Engineer: The target is the divalent-cation tolerance protein CutA from Pseudomonadota: MSSYSIIYTTLDEKDEAKKLAKHLVENKFAACVNMHKKVTSFYMWEGELKEEKEIVLLVKTRTDMVEKVMFEIKHHHPYDIPALYSFSIDKGDTQYLSWVDQQLI

The starting antibody Fv, numbered sequentially along each chain, is: VH: QVQLVQSGAEMKKPGASVKVSCKASGYTFTDYLIHWVRQAPGQGLEWMGWINPDYGYTNYAQKFQDWVTMTRDTSINTAYMELRLRSDDTAVYYCARGLSRDYPLTLGDWGQGTLVTVSS VL: DIQMTQSPSFLSASVGDRVTITCRASQGKRKLAAWYQQKPGKAPKLLIYATSNLQRGVPSRFGGSGSGTEFTLTISSLQPEDFATYYCQQKKGSTATFGPGTKVEIK

Computed backbone of the complex, before any changes:
Amino acid sequence: MSSYSIIYTTLDEKDEAKKLAKHLVENKFAACVNMHKKVTSFYMWEGELKEEKEIVLLVKTRTDMVEKVMFEIKHHHPYDIPALYSFSIDKGDTQYLSWVDQQLI
Amino acid sequence: QVQLVQSGAEMKKPGASVKVSCKASGYTFTDYLIHWVRQAPGQGLEWMGWINPDYGYTNYAQKFQDWVTMTRDTSINTAYMELRLRSDDTAVYYCARGLSRDYPLTLGDWGQGTLVTVSS
Amino acid sequence: DIQMTQSPSFLSASVGDRVTITCRASQGKRKLAAWYQQKPGKAPKLLIYATSNLQRGVPSRFGGSGSGTEFTLTISSLQPEDFATYYCQQKKGSTATFGPGTKVEIK
């Protein structure tokens, strides 16, 4: 397993997603954030089935940064209960991952 | 035990600044946000902003954006709120810690409050 | 900042009464609320977080619930120490807003 991770979170507003992504990159919590628009989410909330258009952010960072980055996302996130979790990168291109590390605190 | 101990009451004139301190103990200071909330006499609670003590990042309510500065000194576990005062800024100023890392904008532990009186 | 209201603004009640306080936000989805109690001359005290969870040390007569943009604080049997002002709170992104408060007084 590499020492790098992707953090996943969702939100519904384009401007809020851009704001969060910029914050993470500009402050060196993430090397890169991918913004994937036009995702449809289905879930139960307070006994009702919800169907919502959402945006996925994929946040590239070091594994040892994950706790700090998740906290940054949490208190900047527009949702009170955001989807927020990480995946370890099993293998990645060495040159790309070296670049990721250089962008971080 | 989480404790937040604030500096003492202040009396100021309009146009002066006040700097209120909030000394934290009983937890890892850099792991939680510190919020500042004020309450004018006979009025409700007004959220002013927070500081993330780990990196010194701040976020202010729009009303206070050009008037307040929040800082911290991690060597002494102390947060500060500095406000450029106007005549209507008489209030008790509270610091409060985020409840948890999962609910950072819910205010768990509160300081005792600092009365700032502005008189002309 | 979001616009928040509380109703009633003022409530006169007797010991033993069931009390319900309502907080409404102007809009939002996937929202939670927090509730605080404040007695004169004292700092606020957190009662309820995440809409329905009792903070440690809060008596079980306090309860919270909510749906959509409407949230309630209930006191099932009012005690003498419960006469206070109650505030709801929500976040909007990385900011927070308190409701205007509900004062509960002895009848």

Analyst: Every structure and change in binding here is predicted rather than measured.

Engineer: The first mutant has aspartate in place of heavy Pro104, which rests against target Phe71, Lys74 and His75, and glutamine in place of light Lys31, which grazes target Trp45, Pro78 and Asp80. How does it fare?

Analyst: It ranks far lower than the start, with no reliable placement on the target. Trading a snug nonpolar ring for a charge is probably costly, though either mutation could be responsible.

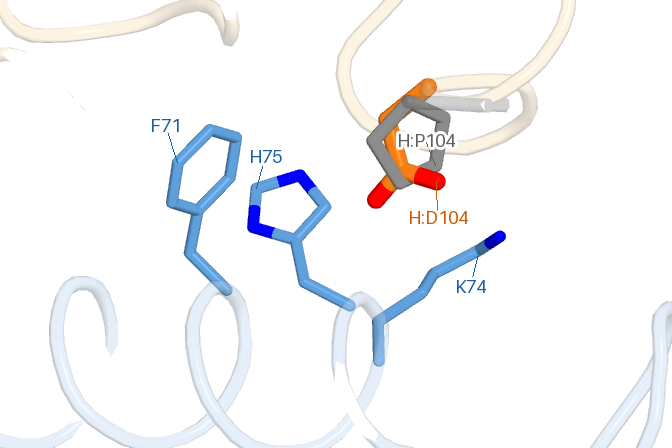
Aspartate (orange) in place of heavy Pro104 (gray), with target Phe71, Lys74 and His75 (blue). These views use one predicted model apiece and draw its polar contacts as dashes; the description keeps to bonds found in a majority of the models.

Engineer: What about tyrosine in place of light Lys31, with lysine in place of light Leu32? The leucine touches target Trp45, Asp80 and Ile81, and its backbone hydrogen-bonds to Asp80.

Analyst: That is predicted to impair binding, and the docking is uncertain. Lysine may suit the greasy tryptophan and isoleucine poorly, and position 31 again loses its charge near Asp80.

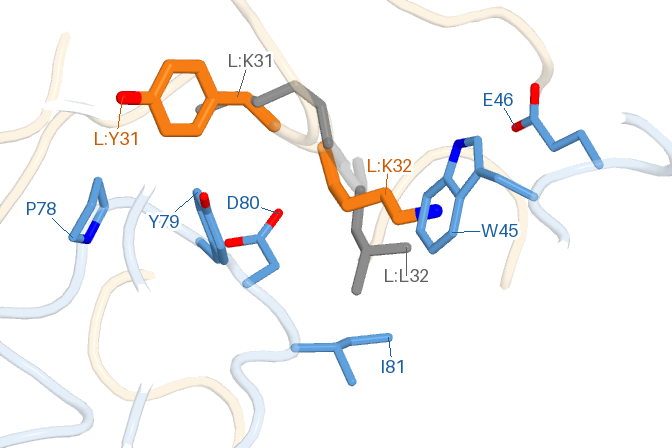
Tyrosine at light 31 and lysine at light 32, with target Trp45, Asp80 and Ile81.

Engineer: Take valine in place of heavy Tyr32, which skims target Phe71, and arginine in place of light Lys91, which touches target Asp80 and hydrogen-bonds to the backbone of His77 and Tyr79.

Analyst: The pair is predicted to be neutral. Valine stays peripheral. Arginine bonds to the backbone of target Lys74 and His77 and forms a salt bridge with Asp80, so either cation seems able to serve.

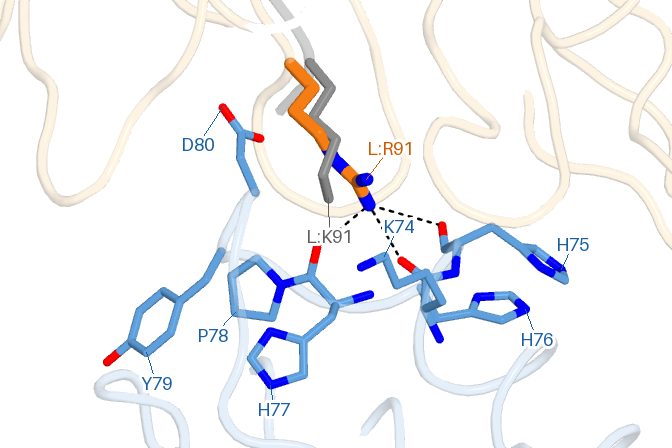
Arginine at light 91, with target Lys74, His77, Tyr79 and Asp80.

Engineer: And glutamate in place of heavy Leu105, which touches target His75, with methionine in place of light Arg30? The arginine lies against target Tyr43 and Tyr79 and pairs with Glu54.

Analyst: This mutant ranks much worse and finds no convincing fit. Methionine cannot keep the salt bridge, and glutamate puts a charge into a nonpolar contact. Either might explain it.

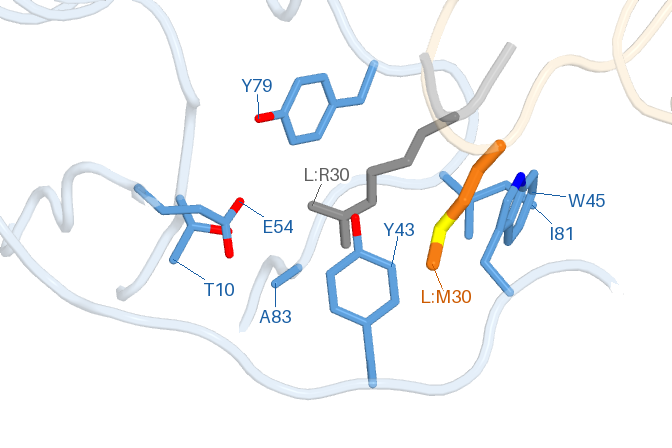
Methionine at light 30, with target Tyr43, Glu54 and Tyr79.

Engineer: Next is isoleucine in place of light Leu32, beside target Trp45, Asp80 and Ile81, and arginine in place of light Gly93, which only brushes target His75 through Pro78.

Analyst: These are predicted to be beneficial, and both enter the baseline. Isoleucine keeps the contacts with Asp80 and Ile81. Arginine lies against target Pro78 and forms salt bridges with Asp12 and Glu16. Reaching that acidic patch plausibly drives the gain, though neither mutation appears alone. Elsewhere, light Lys29 loses its bridge to Asp12, and heavy Asn52 gains a hydrogen bond to target His75.

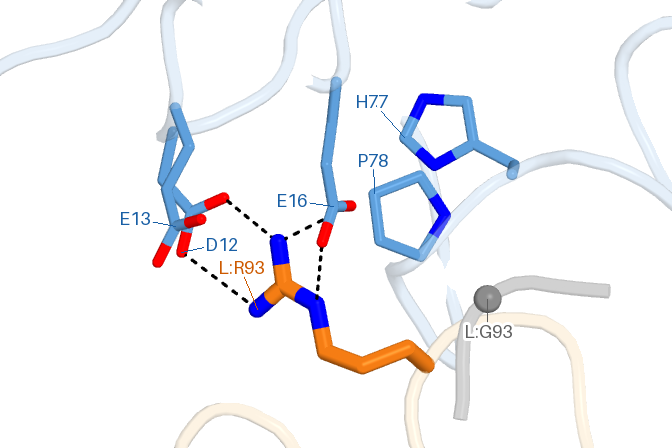
Arginine at light 93, with target Asp12, Glu16 and Pro78.

Engineer: Suppose we put phenylalanine in place of heavy Asn52, which hydrogen-bonds to target Glu72 and His75, and tyrosine in place of light Ser94, which touches target His76.

Analyst: It ranks far below the baseline, without a trustworthy model of the complex. The asparagine's hydrogen bonds are forfeited, and the larger rings may not fit these surroundings.

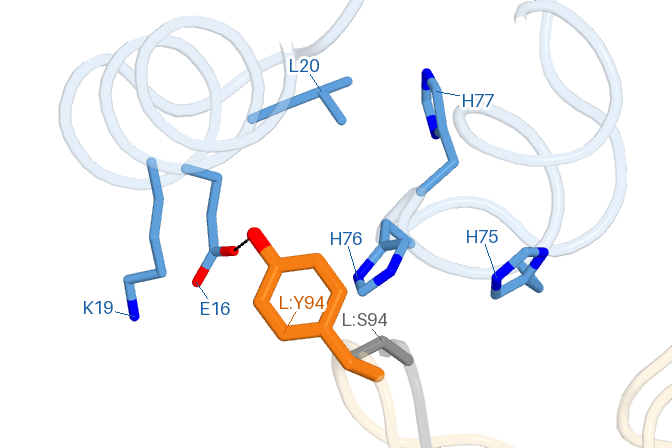
Tyrosine at light 94, with target Glu16, His76 and His77.

Engineer: How about valine in place of heavy Pro104, against target Phe71, Lys74 and His75, and tyrosine in place of light Arg30? The arginine now touches target Tyr43, Trp45 and Tyr79, hydrogen-bonding to Tyr43 and pairing with Glu54.

Analyst: The prediction is strongly deleterious, and the binding mode is unresolved. Valine is nonpolar but lacks proline's backbone constraint, while tyrosine lacks arginine's charge. Both losses could matter.

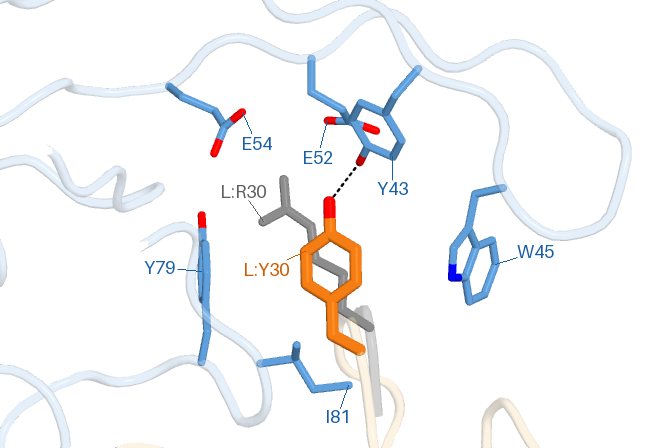
Tyrosine at light 30, with target Tyr43, Trp45, Glu54 and Tyr79.

Engineer: In heavy CDR3, consider proline in place of Arg101, which leans on target Phe71, and asparagine in place of Asp102, which makes a backbone hydrogen bond with target Lys74.

Analyst: The mutant ranks far lower. Both contacts survive, although light Arg93 loses its bridge to target Asp12. The contacts don't readily explain so large a drop.

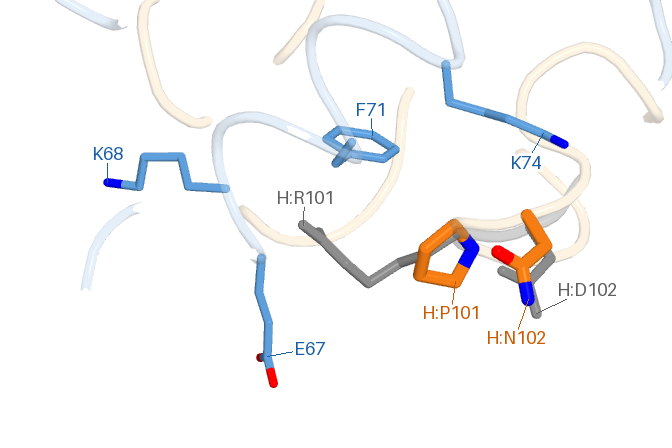
Proline at heavy 101 and asparagine at heavy 102, with target Phe71 and Lys74.

Engineer: What of glutamate in place of heavy Tyr57, which touches target His23 and hydrogen-bonds to Asn27, with lysine in place of light Arg93, the partner of target Asp12 and Glu16?

Analyst: It ranks about level, so the baseline stays. Glutamate hydrogen-bonds to target His76 but sits near the like-charged Glu72. Lysine keeps the bridge to Glu16, while light Lys29 regains Asp12. Gains and losses may cancel.

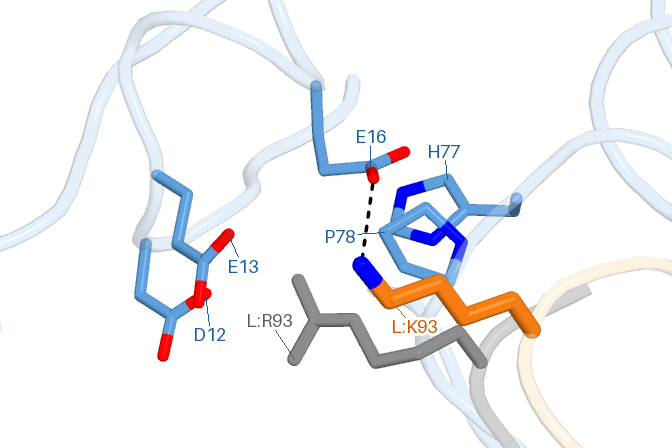
Lysine at light 93, with target Asp12, Glu16 and Pro78.

Engineer: Now glycine in place of heavy Tyr55, which touches target Phe29 and hydrogen-bonds to Lys68, and arginine in place of light Lys91, which bonds to the backbone of target His77 and Tyr79.

Analyst: Binding is predicted to be severely impaired, with no dependable docking. Arginine was tolerated on the starting design, so suspicion falls on glycine, which leaves no side chain to cover Phe29.

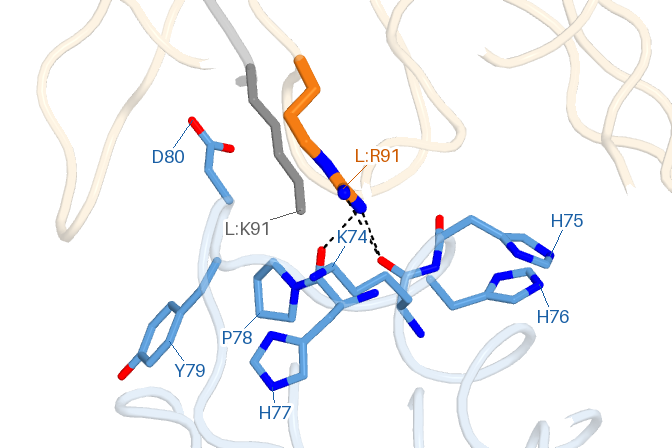
Arginine at light 91, with target His77, Tyr79 and Asp80.

Engineer: And phenylalanine in place of heavy Leu33, which contacts target Phe71 and His75, with tyrosine in place of heavy Asp54, which forms a salt bridge with target Lys68?

Analyst: That ranks much worse, and its position on the target is unclear. The ring at 33 may crowd the helix, and tyrosine gives up the charge pairing.

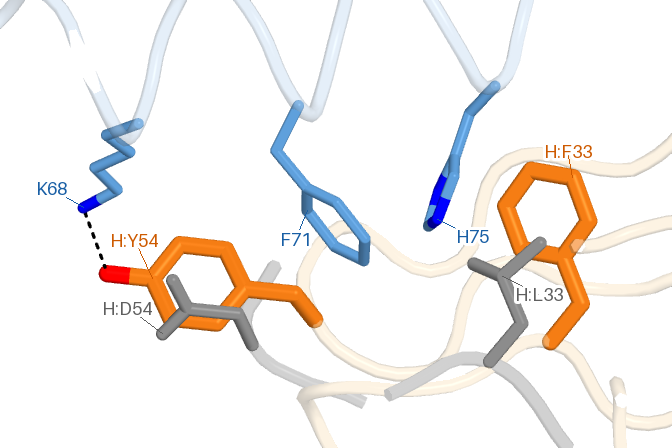
Phenylalanine at heavy 33 and tyrosine at heavy 54, with target Lys68, Phe71 and His75.

Engineer: Take tyrosine in place of heavy Asp102, with its backbone bond to target Lys74, and leucine in place of light Lys91, which engages target His77, Tyr79 and Asp80.

Analyst: Together they are predicted to be highly deleterious, and no credible complex emerges. Leucine's side chain cannot donate hydrogen bonds to the target's backbone, a likely cost, though the bulky tyrosine may contribute.

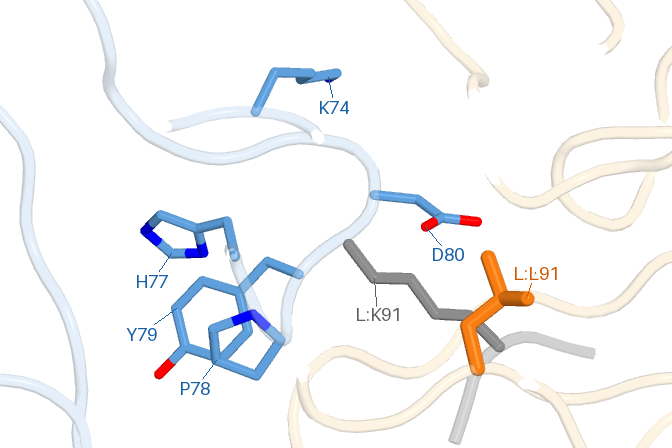
Leucine at light 91, with target His77, Tyr79 and Asp80.

Engineer: What about threonine in place of heavy Asp54, the partner of target Lys68, and aspartate in place of heavy Arg101, which rests on target Phe71?

Analyst: This ranks far lower, with no reliable fit. The salt bridge is again removed, and a short acid probably covers Phe71 poorly and may be repelled by target Glu67.

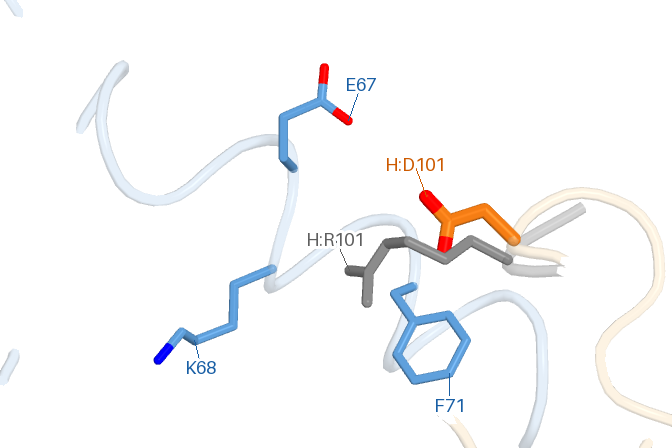
Aspartate at heavy 101, laid onto the baseline's pose, with target Glu67, Lys68 and Phe71.

Engineer: Next, isoleucine in place of heavy Tyr55, which meets target Phe29 and Lys68, and glutamate in place of heavy Tyr57, which meets target His23 and Asn27.

Analyst: The pair is predicted to improve binding and becomes the baseline. Isoleucine keeps the Phe29 contact that glycine could not supply, suggesting that nonpolar bulk matters more here than tyrosine's hydroxyl. Glutamate hydrogen-bonds to target His76, though it and heavy Asp54 lie near target Glu72. Heavy Asn52 loses its bond to target His75, and light Arg30 picks up target Ile81. The credit cannot be cleanly divided.

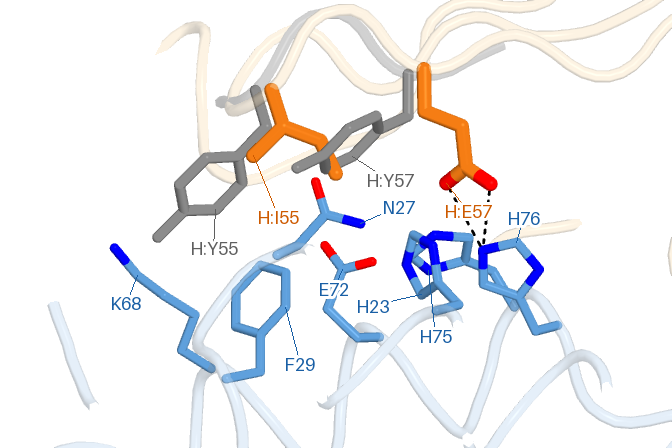
Isoleucine at heavy 55 and glutamate at heavy 57, with target Phe29, Glu72 and His76.

Engineer: On this baseline, what happens with phenylalanine in place of heavy Asn52 and tyrosine in place of light Ser94? The asparagine now bonds only to target Glu72, and the serine touches target His76.

Analyst: This time the mutant ranks higher, and both mutations are kept. Phenylalanine settles against target Phe71 and His75. Tyrosine lies along target His76, His77 and Pro78 and hydrogen-bonds to Glu16. Heavy Glu57 adds bonds to target His23 and His75, while heavy Leu105 leaves His75. The same pair ranked far lower with tyrosines at heavy 55 and 57, so their smaller replacements may have made room.

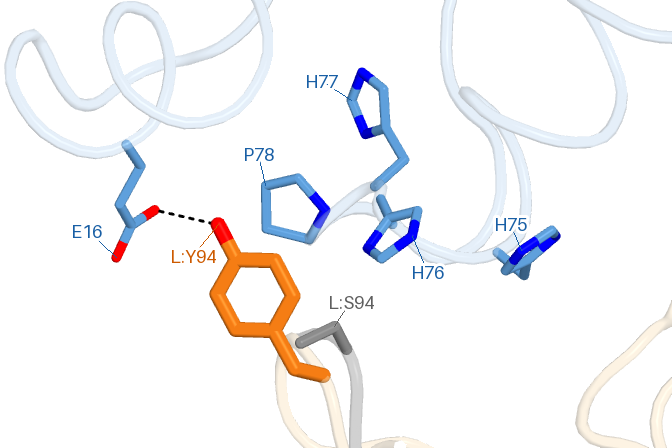
Tyrosine at light 94, with target Glu16, His76, His77 and Pro78.

Engineer: And tryptophan in place of heavy Asp31, which only grazes target Phe71, with phenylalanine in place of light Tyr94, which hydrogen-bonds to target Glu16 and covers His76 through Pro78?

Analyst: The predicted effect is neutral, leaving the baseline unchanged. Tryptophan remains at the edge. Phenylalanine keeps the ring contacts without the hydrogen bond, and light Lys29 regains its bridge to target Asp12. The hydroxyl appears dispensable.

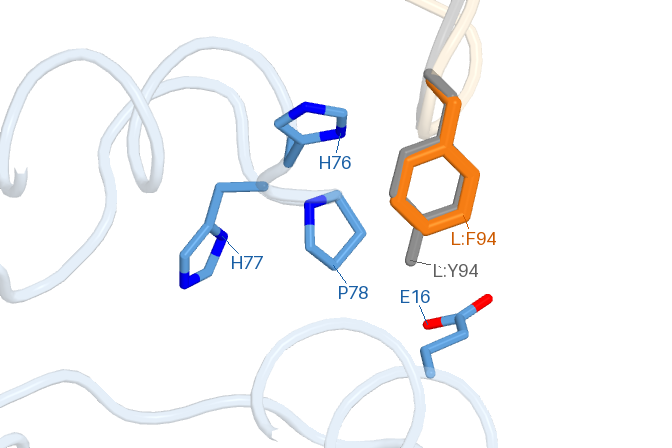
Phenylalanine at light 94, with target Glu16, His76, His77 and Pro78.

Engineer: Which design is best overall?

Analyst: The one with heavy Phe52, Ile55 and Glu57 and light Ile32, Arg93 and Tyr94. It ranks far better than the start, with moderate confidence in its predicted interface: VH: QVQLVQSGAEMKKPGASVKVSCKASGYTFTDYLIHWVRQAPGQGLEWMGWIFPDIGETNYAQKFQDWVTMTRDTSINTAYMELRLRSDDTAVYYCARGLSRDYPLTLGDWGQGTLVTVSS VL: DIQMTQSPSFLSASVGDRVTITCRASQGKRKIAAWYQQKPGKAPKLLIYATSNLQRGVPSRFGGSGSGTEFTLTISSLQPEDFATYYCQQKKRYTATFGPGTKVEIK

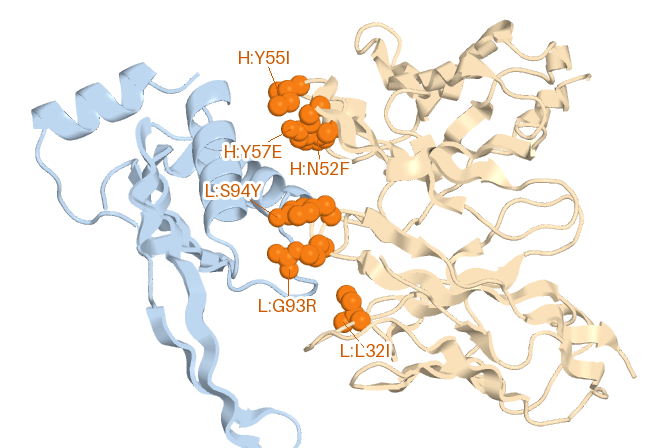
The final complex, with the target pale blue, the binder pale orange and the side chains that differ from the start as orange spheres.

Engineer: So what does this target want from a binder?

Analyst: The predictions favor nonpolar cover for target Phe71 and His75, from heavy Leu33, Phe52 and Pro104, with Trp50 also meeting His75. Nearby, they favor a nonpolar side chain at heavy 55 for target Phe29, aspartate at heavy 54 for Lys68, and glutamate at heavy 57 for the histidines. Phenylalanine at heavy 52 is favored only with the smaller residues at 55 and 57.

On the light chain, they favor cations at 91, for the target's backbone around His77, and at 93, for Asp12 and Glu16. They also favor an aliphatic residue at 32 against target Ile81 and an aromatic ring at 94 along His76 to Pro78.

They disfavor mutants that replace heavy Arg101, Asp102 or Pro104, put glycine at heavy 55, or remove the charge at heavy 54 or light 30, 31 or 91. Because the mutations come in pairs, each individual warning remains an inference.